Designing a minibinder for the strand edges of CcmA

The surface our binder covers consists of two exposed β-strand edges and the short loop between them, with hydrophobic side chains along the strands and charged ones nearby. It belongs to the cell shape determination protein CcmA from bacterial division WOR-3.

Here is the target: MAKNRSESKLDTVIGPDTTIKGDIRIAGSLRLDGQVEGKIDAGETFLAGPKSFLKGELHCRDAVIAGRVEADVFAKETVELQTGSQVFGNINCKGLIIQKDSFFEGSCSMSKGQEDVAQSG

And here is our starting minibinder, 70 residues long: GETYLVIEFDENGDGEYDKTLRIPYSELEDGFRLNPDNIEADSLPFSDIPPVSKTEDGVTLNLRLRFIEQ

The binder's third strand pairs with the target's backbone at Leu96 and Ile98, while its fifth runs alongside target residues Phe104 to Met110. All the structures here, and all the gains and losses in binding, are computed rather than measured. Each variant makes substitutions in the best binder so far, the incumbent, and replaces it only by scoring above it.

Variant 1. We begin with Leu34Phe, and the modelled interaction gets weaker. The binder's Leu34, in the third strand, makes a backbone hydrogen bond with target Leu96 and rests against Ile98. Phenylalanine keeps the bond but leans on the target's Leu96 and Met110 instead, which suggests that a flat ring fits this space less well than a branched chain.

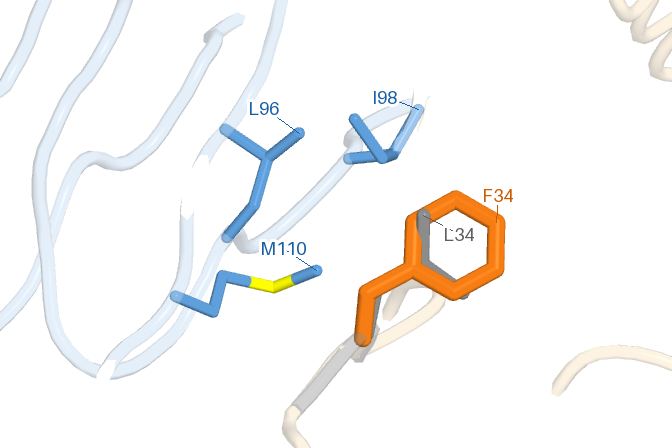
Leu34Phe is shown with the old side chain in gray, the new one in orange, and target residues Leu96, Ile98 and Met110 in blue. Dashes in these pictures mark polar contacts in a single prediction; some don't hold up in repeat predictions, and the text doesn't count them.

Variant 2. Asn35Met/Asp57Tyr/Leu61Ser scores far below the incumbent. Beforehand, the binder's Asn35 only grazes the target, Asp57 bonds to the backbone of target Lys112, and Leu61 pairs with target Cys108 while covering Met110. Afterwards, the binder cannot be placed reliably. Losing a hydrophobic side chain from the fifth strand is a plausible cause, but we cannot separate the three substitutions.

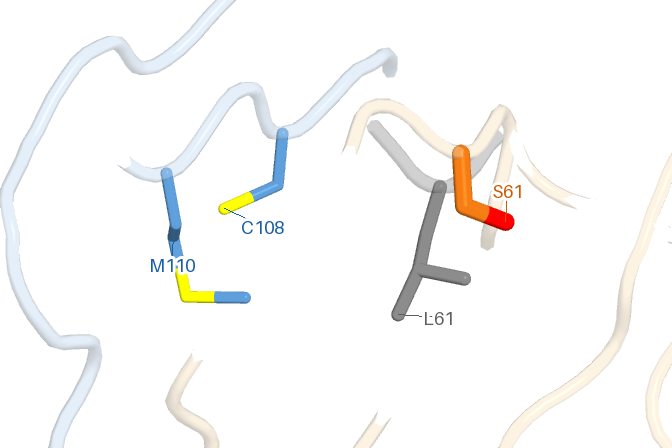
Leu61Ser appears beside target residues Cys108 and Met110.

Variant 3. With Thr3Trp/Phe32Met/Asp57Gln, the modelled interaction weakens. In the binder's first strand, Thr3 lies against target Lys100, whereas tryptophan only brushes Asp101. Met32 and Gln57 preserve their predecessors' contacts with target Ile98 and Lys112, and binder Asn62 gains a hydrogen bond to target Ser107. The lost Lys100 contact may matter, though nothing isolates it.

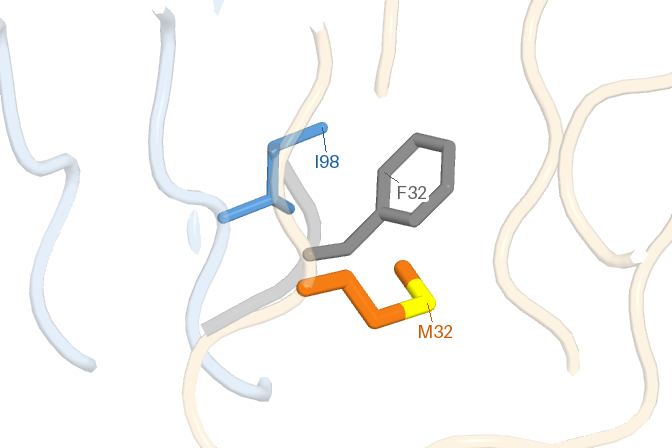
Phe32Met is shown with the target's Ile98.

Variant 4. Leu34Tyr makes the modelled interaction much weaker. Where leucine meets the target's Leu96 and Ile98, tyrosine yields no dependable bound arrangement. It differs from the phenylalanine we saw earlier by just a hydroxyl, so we can infer that a polar group in these hydrophobic surroundings compounds the cost of a ring.

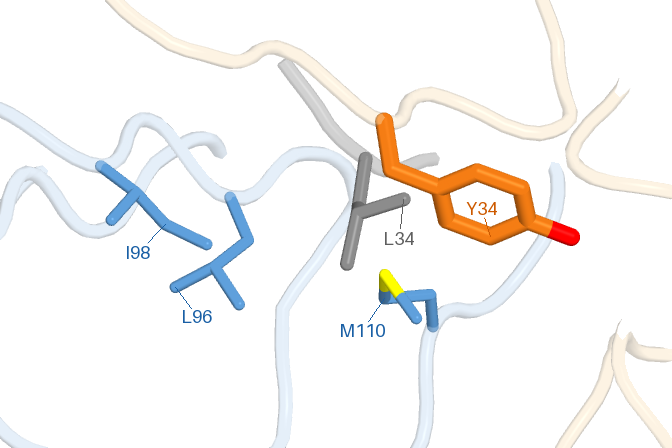
Leu34Tyr is drawn among target residues Leu96, Ile98 and Met110.

Variant 5. Next comes Thr3Trp/Asn35Gln/Asp57Thr, which scores far below the incumbent. Tryptophan again trades contact with target Lys100 for a light touch on Asp101. In the binder's loops, Gln35 stays as peripheral as asparagine, and Thr57 keeps the backbone bond to target Lys112. These contacts do not explain so large a drop.

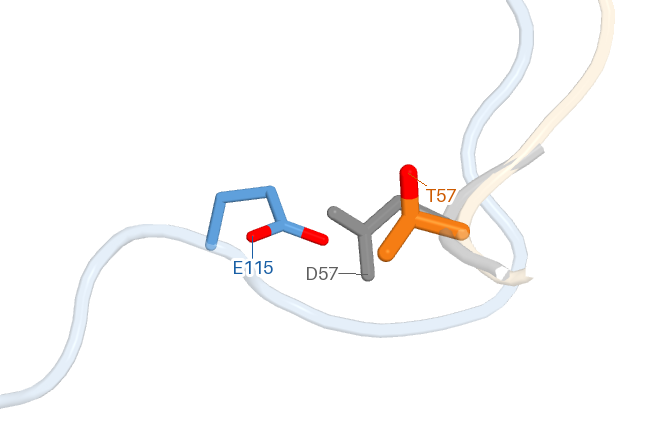
Asp57Thr is shown with the target's Glu115.

Variant 6. With Asp30Gly/Pro36Tyr/Phe67Trp, the modelled interaction gets stronger, and we carry all three forward. The binder's Phe67 lies along the target from Ile98 through the loop to Ser102. Tryptophan covers the same stretch and adds hydrogen bonds to Ser102 and the backbone of Gln99, a sensible match for a ring that carries its own donor. Binder position 30 remains marginal, while Tyr36 keeps proline's contact with target Lys112 but loses Met110. Elsewhere, binder Leu5 and Val59 settle against target Ile98 and Met110 respectively, and binder Arg33 gains a salt bridge to target Glu115 as Glu40 loses its own to Lys112. Tryptophan is an attractive explanation, but the credit belongs to the set.

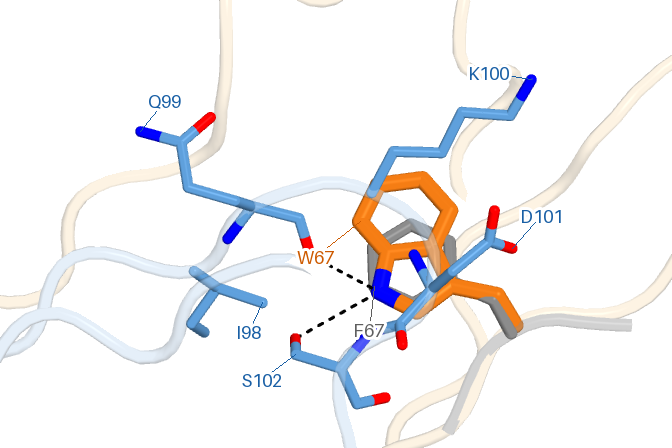
Phe67Trp is shown alongside target residues Ile98 through Ser102.

Variant 7. Asp57Glu/Asn62Thr/Trp67Tyr scores below the new incumbent. Glu57 retains the backbone bond to target Lys112, and Thr62 gains a hydrogen bond to target Ser107. Tyr67 bonds to the backbone of target Ile98 but gives up tryptophan's bonds to Gln99 and Ser102. The binder also loses contacts from Leu5, Arg33 and Leu65. Perhaps the smaller ring serves the target's loop less well, although it is not tested alone.

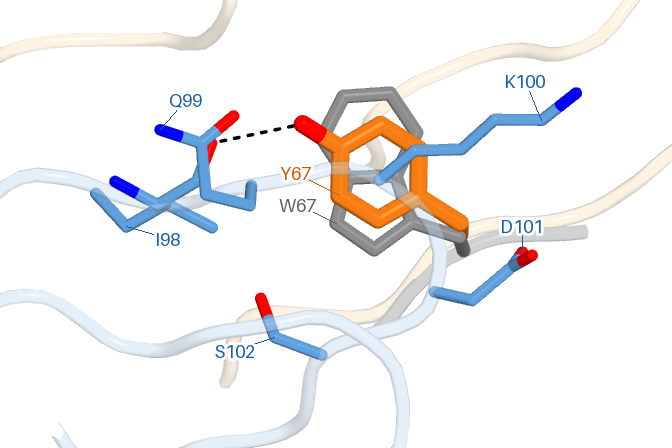
Trp67Tyr appears with the target's stretch from Ile98 to Ser102.

Variant 8. Under Ile39Lys/Arg64Asp, the modelled interaction weakens sharply. The binder's Ile39, in a loop, just reaches target Met110, while Arg64 in the fifth strand lies across target Phe103 and Glu105. The variant has no trustworthy placement to inspect. Aspartate would shorten that reach and put a negative charge near Glu105, and lysine would bring a charge toward the methionine. Either could hurt.

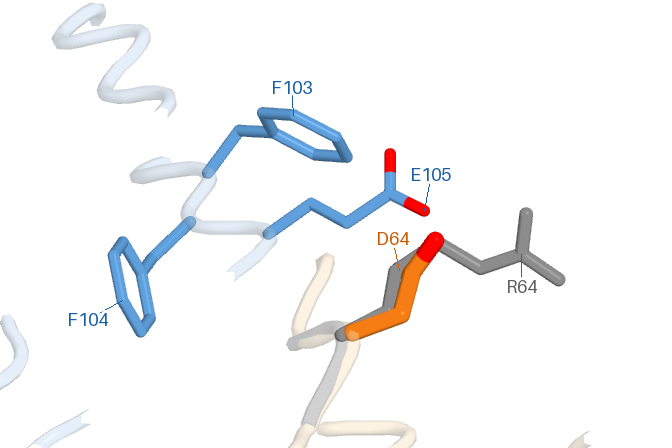
Arg64Asp is drawn with target residues Phe103, Phe104 and Glu105.

Variant 9. Asp37Glu scores about level with the incumbent, so we leave it behind. Aspartate in this binder loop has no consistent partner, and the longer glutamate reaches the backbone of target Gly113. Binder Glu56 also gains a backbone bond to target Lys112, while Arg33 loses its salt bridge. Notice that new hydrogen bonds need not add up to a predicted gain.

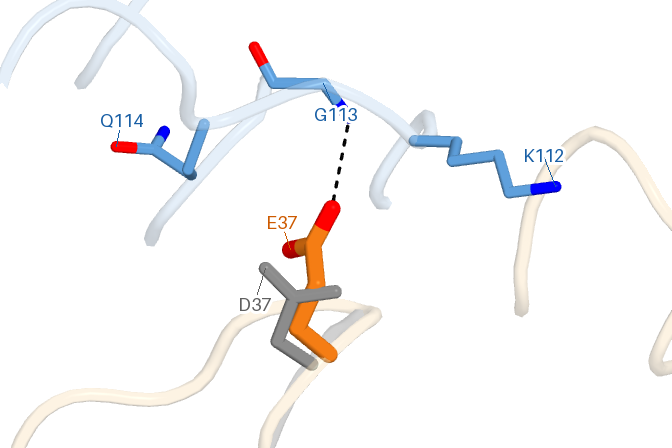
Asp37Glu is shown near target residues Lys112, Gly113 and Gln114.

Variant 10. For Arg33Glu/Leu63Lys/Glu69Arg, the modelled interaction is far weaker. In the incumbent, Arg33 lies on target Ile97 and pairs with Glu115, Leu63 covers target Phe104 and bonds to Gly106, and Glu69 hardly meets target Lys100. The variant's position is too uncertain to give new contacts. Likely liabilities are the reversed charge near Glu115 and the lysine placed against a hydrophobic ring.

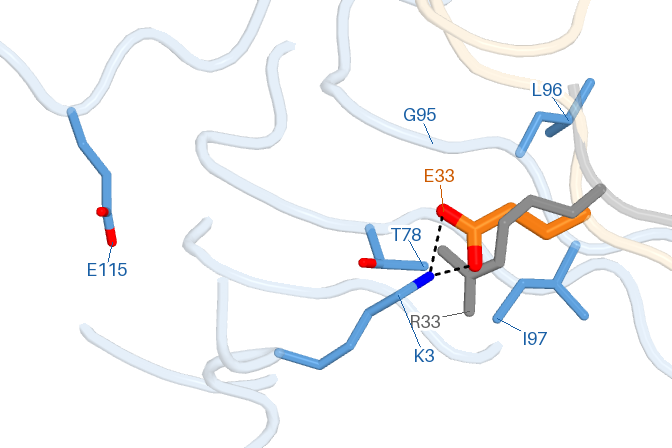
Arg33Glu appears with target residues including Leu96, Ile97 and Glu115.

Variant 11. Phe32Leu/Leu65Ala scores above the incumbent and takes its place. Leu32 keeps both the backbone bond and the side-chain contact with target Ile98. Ala65 still touches Ile98 and bonds to target Phe104, but gives up leucine's packing against Leu81, Phe103 and Phe104. Binder Ile39 now meets target Met110, while Leu5 and Leu34 leave target Ile98 and Arg33 loses its salt bridge. So the prediction improves despite lost contacts. Smaller side chains may let the strands settle together more easily, but the contacts alone do not establish that.

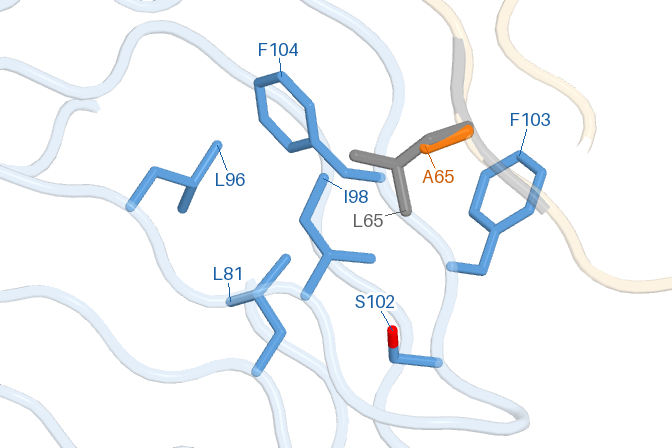
Leu65Ala is shown among target residues including Leu81, Ile98, Phe103 and Phe104.

Variant 12. Gly31Gln weakens the modelled interaction. This binder loop glycine only skims target Ile98 and Gln99, whereas glutamine lies against Ile97 and Gln99, and binder Leu5 regains Ile98. Added contact does not explain a loss. One possibility is that the loop needs a backbone shape that glycine adopts more readily.

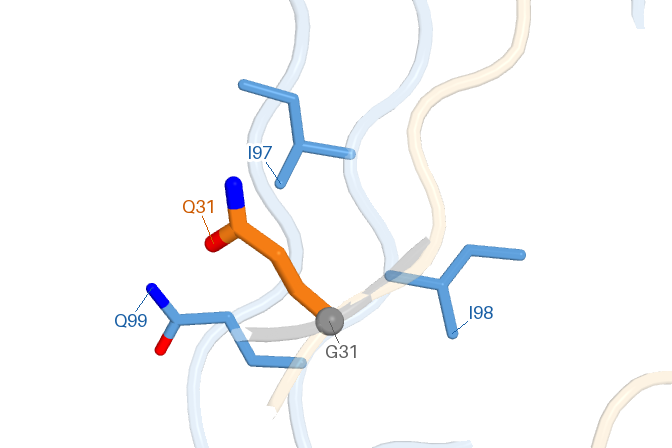
Gly31Gln is drawn beside target residues Ile97, Ile98 and Gln99.

Variant 13. Now we take Asp57Glu alone, and it scores above the incumbent, so it stays. Both residues make the same backbone bond with target Lys112. Binder Tyr36 gains contact with target Ser111, while Leu32 and Thr60 lose their packing against target Ile98 and Ser109. A longer acidic side chain might better complement the lysine, but no salt bridge appears. Recall that this substitution is part of the losing variant 7: a group's result can conceal a change that helps in another setting.

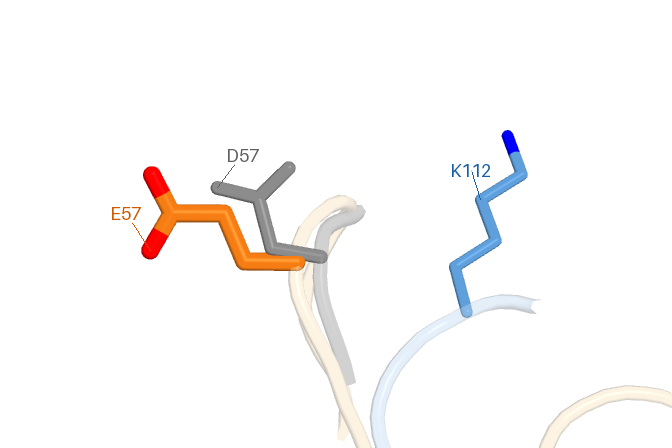
Asp57Glu is shown with the target's Lys112.

Variant 14. With Asn38Ser/Ile39Val, the modelled interaction gets weaker. Neither residue at binder position 38 holds a steady contact, and the shorter valine nearly loses touch with target Met110. Binder Tyr36 also leaves target Ser111, although Leu34 and Thr60 gain packing against target Leu96 and Ser109. From this pair alone, we cannot say which loop substitution is costly.

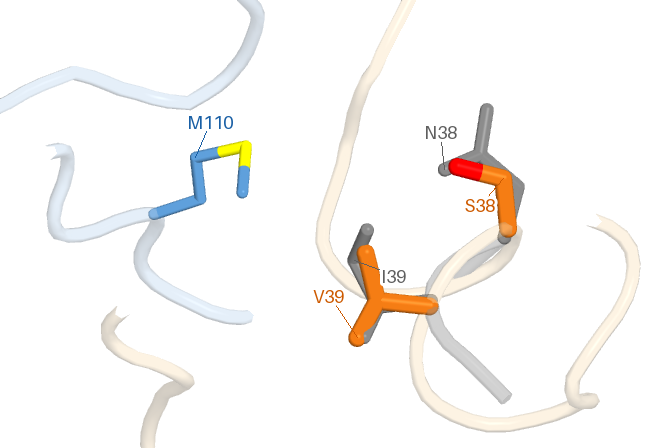
Asn38Ser and Ile39Val appear with the target's Met110.

Variant 15. Ile39Val by itself leaves the modelled interaction essentially unchanged, and the incumbent stands. Valine again draws back from target Met110, and binder Glu69 comes near the like-charged target Asp101. The preceding loss therefore seems to come from Asn38Ser or from the combination, perhaps through the shape of the loop.

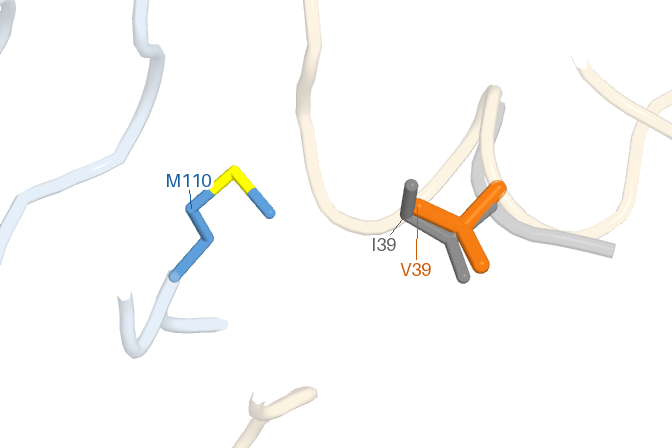
Ile39Val is drawn next to the target's Met110.

Variant 16. Arg33Val scores below the incumbent. Both side chains rest on target Ile97 from the third strand. Around them, binder Leu34 loses target Met110 and Ala65 loses target Ile98, while Leu5 and Thr60 gain packing. Valine generally suits strands, but its branching may shift the fit here. We cannot blame the salt bridge to target Glu115, which the incumbent already lacks.

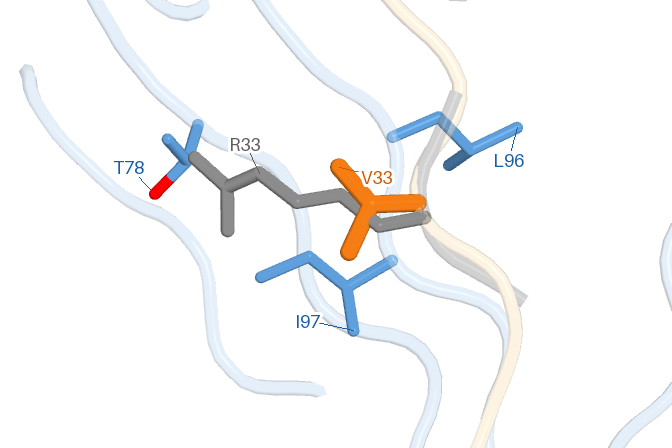
Arg33Val is shown with target residues Thr78, Leu96 and Ile97.

Variant 17. Leu34Asp/Thr60Trp/Leu63Thr gives a much weaker modelled interaction. The two leucines cover target Met110 and Phe104, and Thr60 hydrogen-bonds to target Ser109. After substitution, no convincing complex emerges. A charge among hydrophobic residues, a bulky ring replacing a small hydrogen-bonding group, and less cover for Phe104 could each contribute.

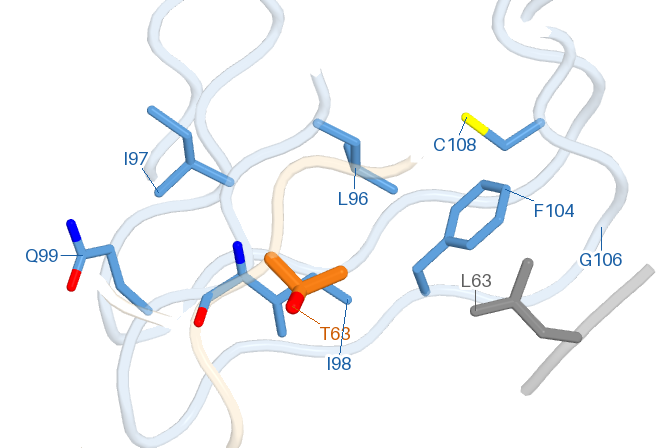
Leu63Thr is overlaid on the earlier design's pose, with target residues including Phe104, Gly106 and Cys108.

Variant 18. With Asn35Thr, the design scores below the incumbent. Either residue in this binder loop only grazes target Lys94, Gly95 and Met110, and binder Leu34 and Thr60 gain packing against target Leu96 and Ser109. The contacts leave this loss unexplained.

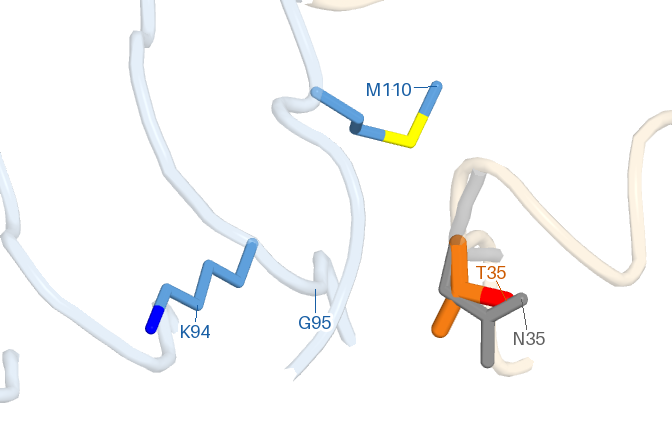
Asn35Thr appears beside target residues Lys94, Gly95 and Met110.

Our best design is therefore variant 13, carrying Asp30Gly/Phe32Leu/Pro36Tyr/Asp57Glu/Leu65Ala/Phe67Trp. Its modelled interaction is far stronger than that of the starting binder.

Here is its sequence: GETYLVIEFDENGDGEYDKTLRIPYSELEGGLRLNYDNIEADSLPFSDIPPVSKTEEGVTLNLRARWIEQ

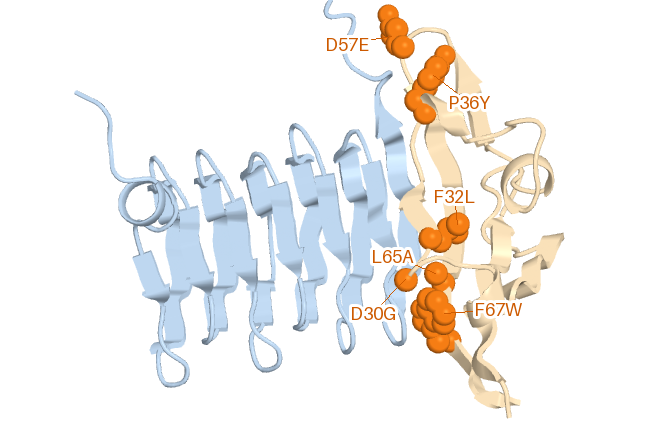
The whole final complex shows the target in pale blue and the binder in pale orange, with side chains that differ from the start as orange spheres.

So what does CcmA want from a binder? The predictions favor backbone pairing along both edges: binder positions 32 and 34 with target Ile98 and Leu96, and positions 57, 59, 61, 63 and 65 with alternate target residues from Lys112 back to Phe104. On that framework they favor aliphatic side chains, with the binder's Leu34, Val59 and Leu61 around target Met110, Leu63 on target Phe104, and either isoleucine or valine at 39. Near target Ile98, the smaller pair of Leu32 and Ala65 is preferred.

Toward the margins, the favored binder has Trp67 against the target's loop, adopted together with Gly30 and Tyr36. It has glutamate at 57, a small hydrogen-bonding threonine at 60, and long arginines at 33 and 64 over target Ile97 and the Phe103 and Glu105 pair. The predictions argue against phenylalanine or tyrosine at 34 and, from grouped substitutions only, against polar or charged replacements for the interface leucines or an acid facing target Glu105. They also favor keeping the binder's Gly31, Asn35 and probably Asn38, even though these loop residues make little contact with the target.